Mutating a minibinder against a PD(D/E)XK endonuclease domain

The site on this PD(D/E)XK endonuclease domain-containing protein from Erythrobacteraceae posed a mixed chemical problem. A helix and a neighbouring strand presented small side chains and exposed hydrophobic ones amid charged residues, so a binder had to cover nonpolar surface without stranding polar groups away from water.

Target sequence: MRSSTREKILEHRFLAEVASELWRRQAFDFSIARGEVDDGGYDVIIEVGKVVRHIQLKAKHVKGRTTRYGIQIALTERTSGCVIVMVHDPKTLLIDRFHFLGGGPGKPLGELGDQPVKHTKGDADGVKAVRPGLRSVPLSKFTLVDDVSQLVEHLFGDETNRVALEHI

Starting binder, 72 residues: GVIRRNDDGTYTISVIVENDDGTEVKTITAKGKTRDEAITKAFMKAFDWMDKNRHKDNLRRVKIRITAEEDQ

The two are predicted to dock like this:
């Protein structure tokens, strides 16, 4: 299986799991769109009711050792931007759990800190240039989220319960 | 979308892909041994279709809209 095909499958499984959870909650007023190629710092847009999430997706193998992620600063300019790390089994591409970085529904992503990301290759003198649009954020700043049900609460909160107002 | 339990105990689901203006552009159907399998397959097929077709002239941003009912 090609690398680009693996990434596409993982992304589709993520979106399908979110959509299925919204279906289970009868939160039927939602839309999912892909990010545009040339801006924004996000991969997908998910809207449920009045909440719009601009989501940057990251992948992590269940046994992976990655402890920091390069996050595009542009994402902080979105009304409710967030980063989701999909912890997955590389053999099956099933998602085991998530790490979430973001504000509450409708709240912007907070400050990413000052740690820069540098290019992996140095120049002739071994000096590595800074990647100015990125910040290195430790995984310890993310919230561990055990399943898609909890993730949907972090993403949308009360918007997944809109039916409650119609019962009154 | 509609989900139906078939005579053999499997499930069939249909979901609708819409353009930004609300025009229905595709119906995706999937079958699964369980409700959750059928739902997951349908959304994976829908997202795959959307990725393959997003460059067509009359499609700018597509979304999935669900009017979910469980057929008797």

All structures and effects described here came from computation, not from experiment.

At the start, the binder's helix lay against the target's, with binder Ile39, Phe43 and Phe47 covering a stretch from target His12 to Trp23. Binder Asp36 and Asp51 formed salt bridges with target Arg24 and Arg34, respectively. Each design added binder mutations to the baseline, the best design up to that point.

1. T40I, F43Y and R61V together outperformed the start in silico and became the baseline. In the binder's helix, Thr40 had only grazed target Ala16 and Ser20, whereas Ile40 rested against both and reached Glu17. Binder Tyr43 kept the phenylalanine's contacts with target Ala16, Ala19, Trp23 and Phe30, while Val61 gave up the arginine's contact with target Ala33 and salt bridge to Glu36. Fuller packing between the helices plausibly outweighed that loss.

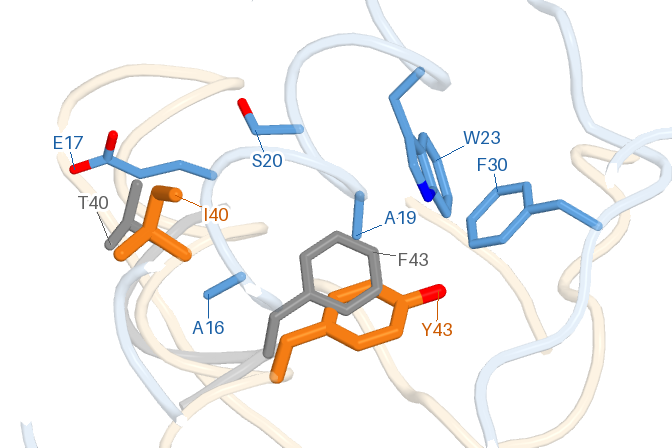
F43Y and T40I near target Ala16, Ser20, Trp23 and Phe30, with old side chains gray, new ones orange and target residues blue. Throughout, dashed lines are the polar contacts of just the one model drawn; the text counts only contacts that most of the models share.

2. With I39V, F47D and K63N, the modelled interaction got far weaker, and no reliable binding arrangement emerged. Binder Ile39 had lain against target Ser20 and Trp23, Phe47 against target His12, Leu15 and Ile32, and Lys63 lightly against target Ser31. Putting a carboxylate where a ring had covered hydrophobic side chains seemed the likeliest cause.

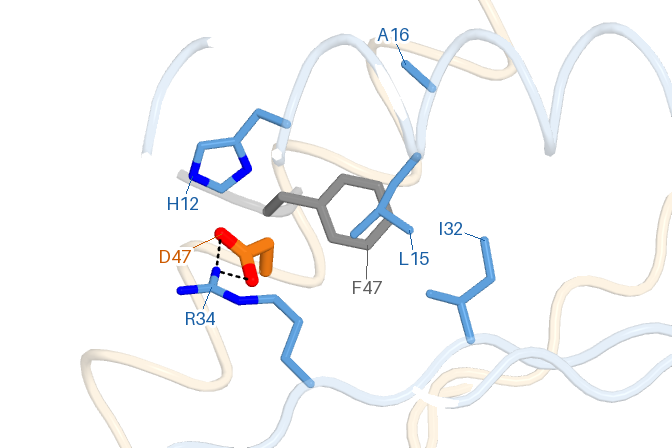
F47D with target His12, Leu15, Ala16, Ile32 and Arg34.

3. The design carrying I40S, V61I and K63Q underperformed in silico. Binder Ser40 merely brushed target Ala16 and Ser20 and no longer reached Glu17. Binder Ile61 gained glancing contacts with target Arg34 and Glu36, and Gln63 settled against target Ala33, but these apparently did not repay the thinner packing between the helices.

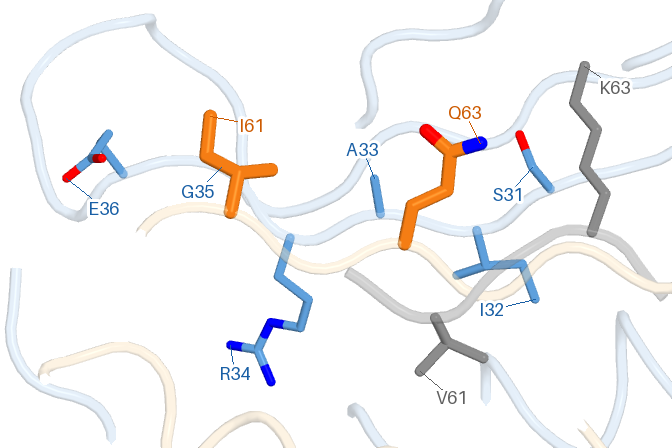
K63Q and V61I beside target Ser31 through Glu36, with the old binder superposed on the new pose.

4. I39E and I40E made the modelled interaction much weaker, leaving the binder's placement uncertain. The two isoleucines had covered target Ala16, Glu17, Ser20 and Trp23 between them. Glutamates here would be costly to strip of water and might also be repelled by target Glu17.

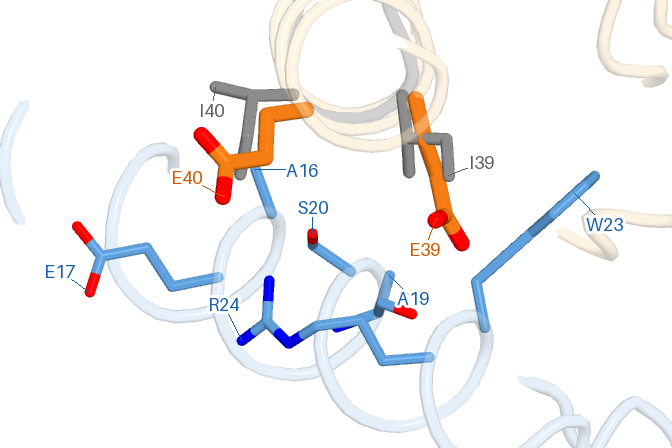
I40E and I39E near target Ala16, Glu17, Ser20 and Trp23, with the variant superposed on the earlier pose.

5. Combining I40T, R60P and V61G weakened the modelled interaction. Back at threonine, binder position 40 again only skimmed target Ala16 and Ser20. Binder residue 60 had no persistent partner before or after, and Gly61 just reached target Glu36. Proline and glycine both suit strands poorly, so an unsettled binder strand may have compounded the lost packing.

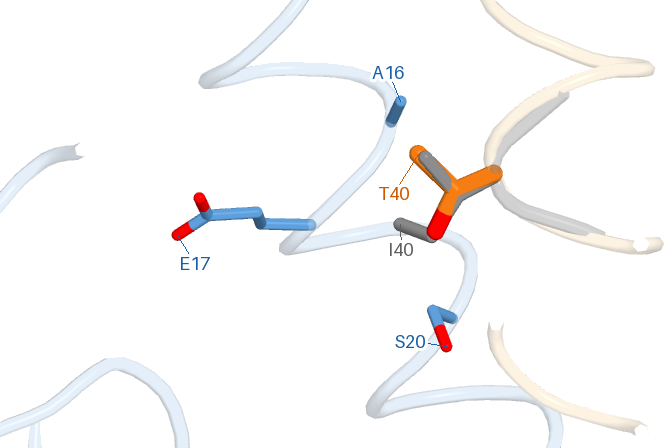
I40T with target Ala16, Glu17 and Ser20.

6. I3F, D36E and I66F underperformed badly in silico, giving no dependable complex. Binder Ile3, in the first strand, and Ile66, in a loop, had both leaned on target Trp23, while Asp36 had paired with target Arg24. Two added rings may have crowded the tryptophan, although the longer acid could also have contributed.

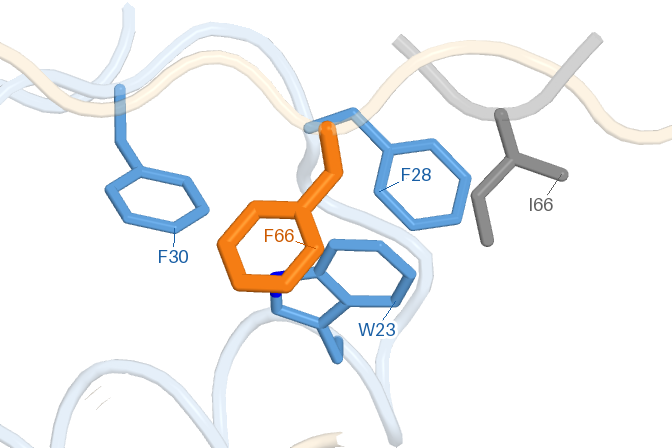
I66F near target Trp23, Phe28 and Phe30, with the variant superposed on the earlier pose.

7. For Y43Q, R60L and K63R, the modelled interaction was far weaker, and the binder could not be placed with confidence. Binder Arg60 and Lys63 had offered little direct contact, whereas Tyr43 had spanned target Ala16, Ala19, Trp23 and Phe30. That made the glutamine the main suspect, since a flexible amide is a poor substitute for a ring on a nonpolar patch.

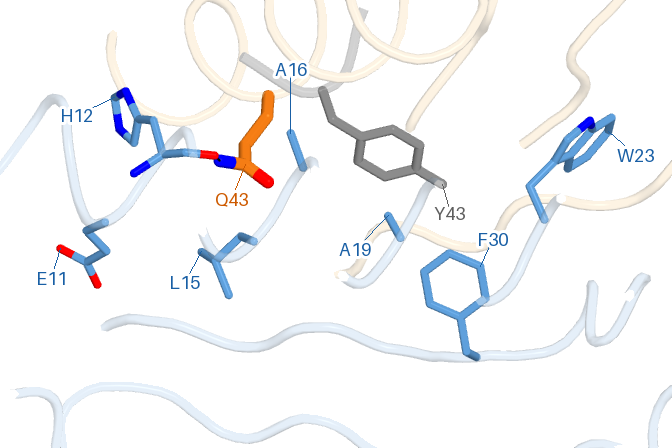
Y43Q with target residues including Ala16, Ala19, Trp23 and Phe30.

8. I40V, M44V and I66W underperformed the baseline in silico. Binder Val40 retained only target Ala16, and Val44 grazed target His12 and Ala16 where methionine had lain against His12 and Arg13. Binder Trp66 extended its contacts from target Trp23 to Phe28 and Phe30, but binder Ile13 lost Trp23. The broader aromatic contact apparently could not offset these losses.

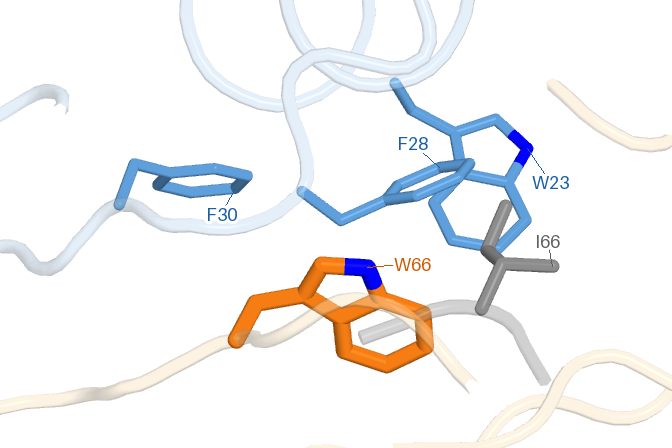
I66W with target Trp23, Phe28 and Phe30, the old binder superposed on the new pose.

9. The modelled interaction got weaker with Y43F, L59E and R60Y. Binder Phe43 held target Ala16, Ala19 and Phe30 but lost Trp23, and binder positions 59 and 60 had no lasting partners in either form. This suggested a role for the tyrosine hydroxyl, although phenylalanine had reached Trp23 in the starting design, and the strand mutations could have acted indirectly.

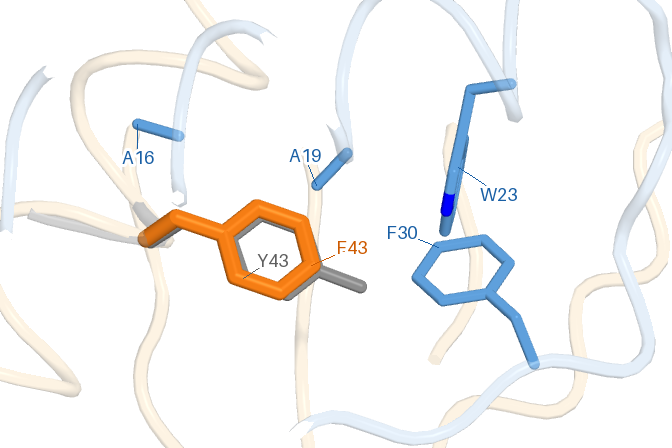
Y43F with target Ala16, Ala19, Trp23 and Phe30.

10. D36G, I40L and R60Y underperformed by a wide margin in silico, with no trustworthy docking. Binder Arg60 had made no stable contact to lose. Glycine, however, removed the acid that had paired with target Arg24 and could have loosened the binder's helix. Leucine, branching differently from isoleucine, may also have fitted poorly over target Ala16, Glu17 and Ser20.

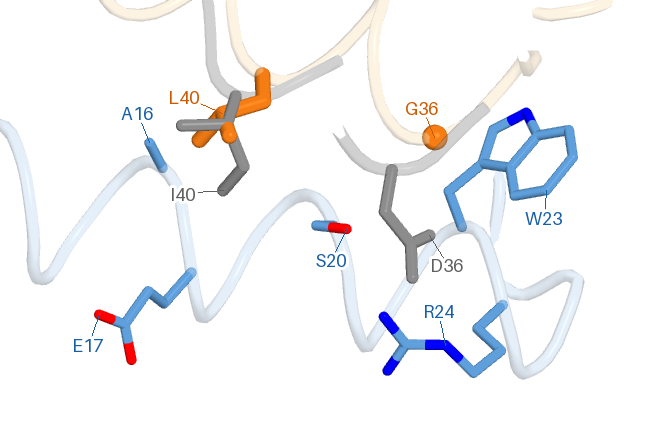
I40L and D36G with target Ala16, Glu17, Ser20, Trp23 and Arg24.

11. Y43W with N58I gave a weaker modelled interaction. Binder Trp43 kept target Ala16, Ala19 and Phe30 but not Trp23, while loop residue 58 remained unengaged. Binder Ile40 also lost target Ser20, and Met44 lost target Arg13, as though the larger ring had nudged the helices out of their close fit.

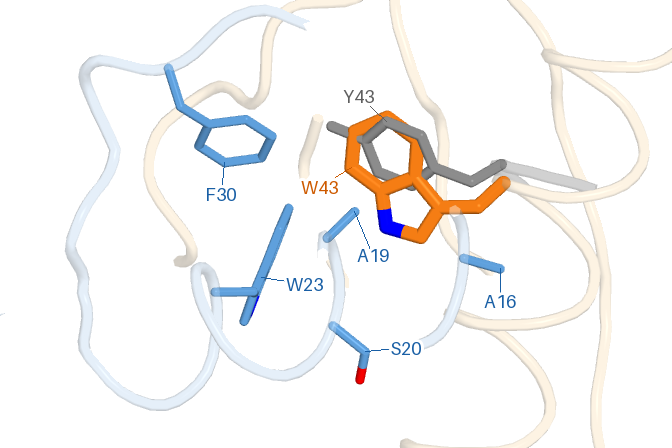
Y43W with target Ala16, Ala19, Ser20, Trp23 and Phe30.

12. After F47L and D51H, the modelled interaction weakened sharply and the binding geometry was unresolved. Binder Phe47 had covered target His12, Leu15 and Ile32, while Asp51 had hydrogen-bonded to His12 and formed salt bridges with target Lys8 and Arg34. Leucine offered less surface and histidine no negative charge, so either could have been responsible.

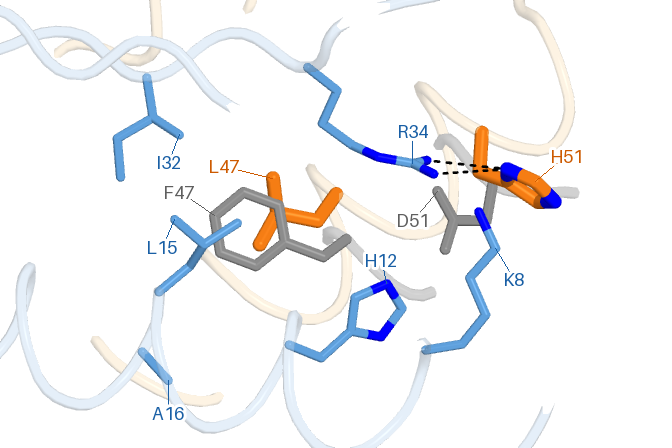
F47L and D51H with target Lys8, His12, Leu15, Ala16, Ile32 and Arg34.

13. I13L, M44T and I64Y underperformed in silico. Binder Leu13 preserved the contact with target Trp23, and Tyr64 added only light touches on target Trp23 and Phe28. Binder Thr44, like the earlier valine, skimmed target His12 and Ala16 and missed Arg13, suggesting that short, branched side chains lacked methionine's reach.

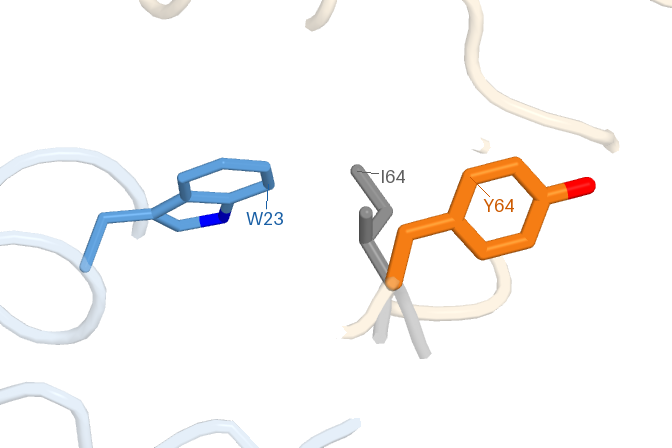
I64Y beside target Trp23.

14. Pairing Y43Q with D51Q left the modelled interaction far weaker, without a credible bound arrangement. The binder lost both the ring that had sat against target Trp23 and Phe30 and the charge that had paired with target Lys8 and Arg34. Both designs with Gln43 fared very poorly, though neither tested it alone.

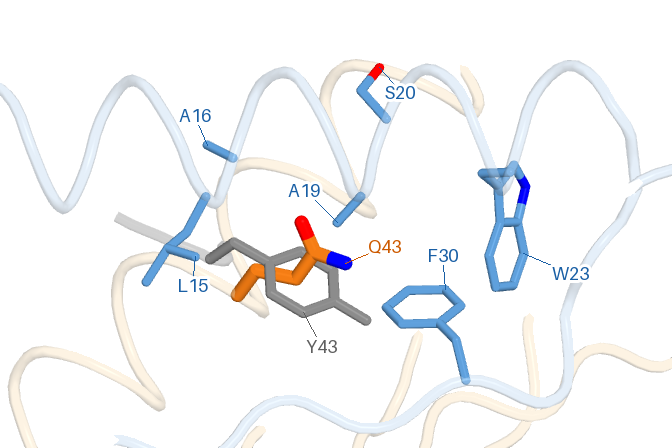
Y43Q with target Leu15, Ala16, Ala19, Ser20, Trp23 and Phe30.

15. V2Y, D48A and K63G strengthened the modelled interaction, and this design became the baseline. Binder Tyr2 gained a faint contact with target Trp23, and Ala48 grazed target His12 much as the aspartate had. More notably, where binder Lys63 had brushed target Ser31, Gly63 made a main-chain hydrogen bond with the backbone of target Phe30. Glycine's flexibility may have let the loop approach the target strand, though its share of the gain was not isolated.

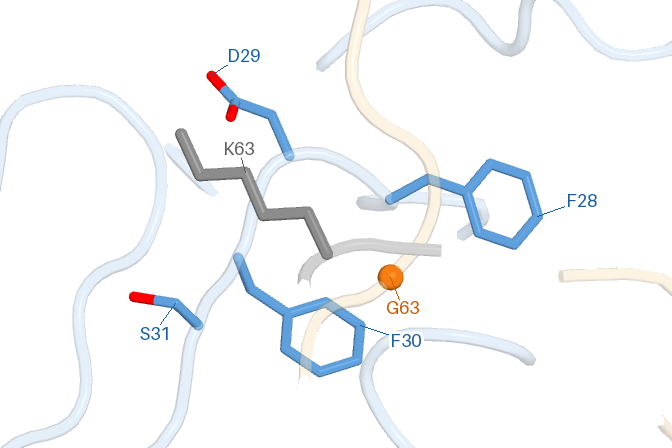
K63G with target Phe28, Asp29, Phe30 and Ser31.

16. Adding T23K and V62T outperformed that baseline in silico, and both were carried forward. Binder loop residue 23 made no sustained contact as threonine or lysine, and binder Thr62 lay against target Ser31 as valine had. Threonine keeps a strand-friendly shape and may suit a polar neighbour, but the contacts did not explain the gain.

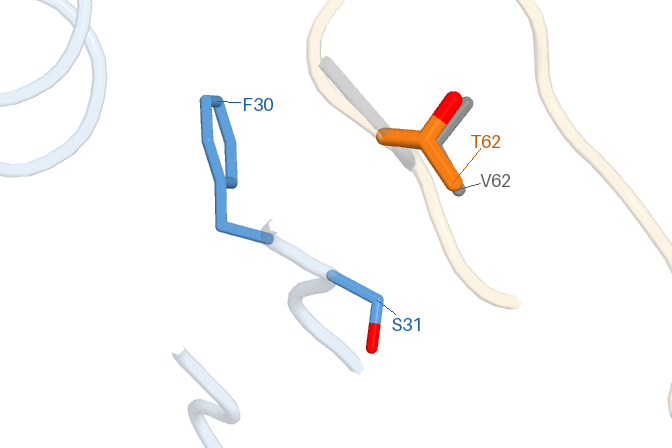
V62T with target Phe30 and Ser31.

17. N19D and D36E made the modelled interaction weaker. Binder residue 19 had no regular target partner either way, and Glu36 kept the salt bridge to target Arg24, yet binder Thr62 lost its contact with target Ser31. The longer acid might have shifted the binder, but the link to that distant loss was unclear.

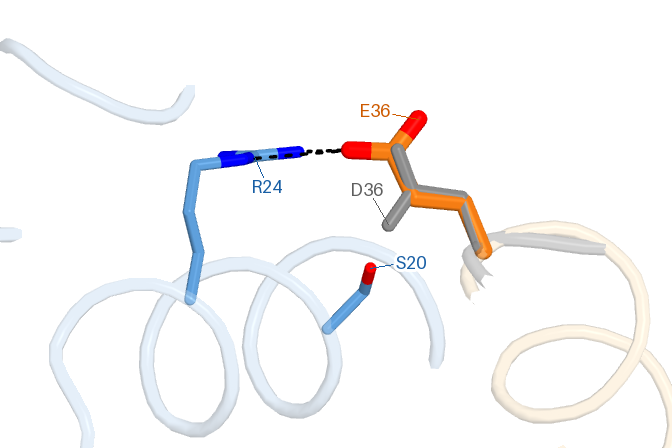
D36E with target Ser20 and Arg24.

Design 16 was the best overall, carrying V2Y, T23K, T40I, F43Y, D48A, R61V, V62T and K63G. It far outperformed the start in silico, with a confidently predicted interface.

Final binder: GYIRRNDDGTYTISVIVENDDGKEVKTITAKGKTRDEAIIKAYMKAFAWMDKNRHKDNLRVTGIRITAEEDQ

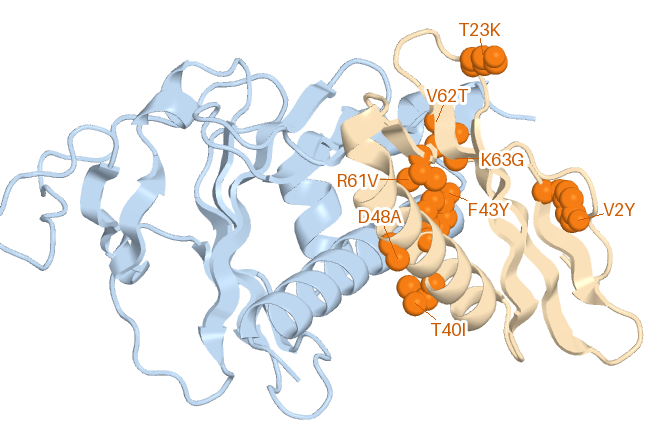
The final complex, with the target pale blue, the binder pale orange and side chains that differ from the start as orange spheres.

Overall, the predictions favored a binder helix with closely fitted hydrophobic side chains. These were Ile39 against target Ser20 and Trp23, Ile40 over target Ala16, Glu17 and Ser20, the long Met44 against target His12 and Arg13, and Phe47 over target His12, Leu15, Ala16 and Ile32. At binder position 43 they favored tyrosine, which covered target Ala16, Ala19, Trp23 and Phe30 and hydrogen-bonded to Trp23 in the final model. Binder Ile3, Ile13 and Ile64 also surrounded that tryptophan, with Ile66 against target Phe28.

Flanking this core, the predictions favored aspartates at binder positions 36 and 51, facing target Arg24 and Arg34, respectively. They also favored backbone pairing along the target's strand, with binder Val61 bonded to target Ile32 and binder Gly63 to target Phe30.

Most mutations were tested only in combination, so the cautions were inferences. The predictions argued against acids at binder positions 39, 40 and 47, smaller side chains at 40, 44 and 47, glutamine or tryptophan at 43, bulky rings at 64 and 66, and loss of either flanking aspartate.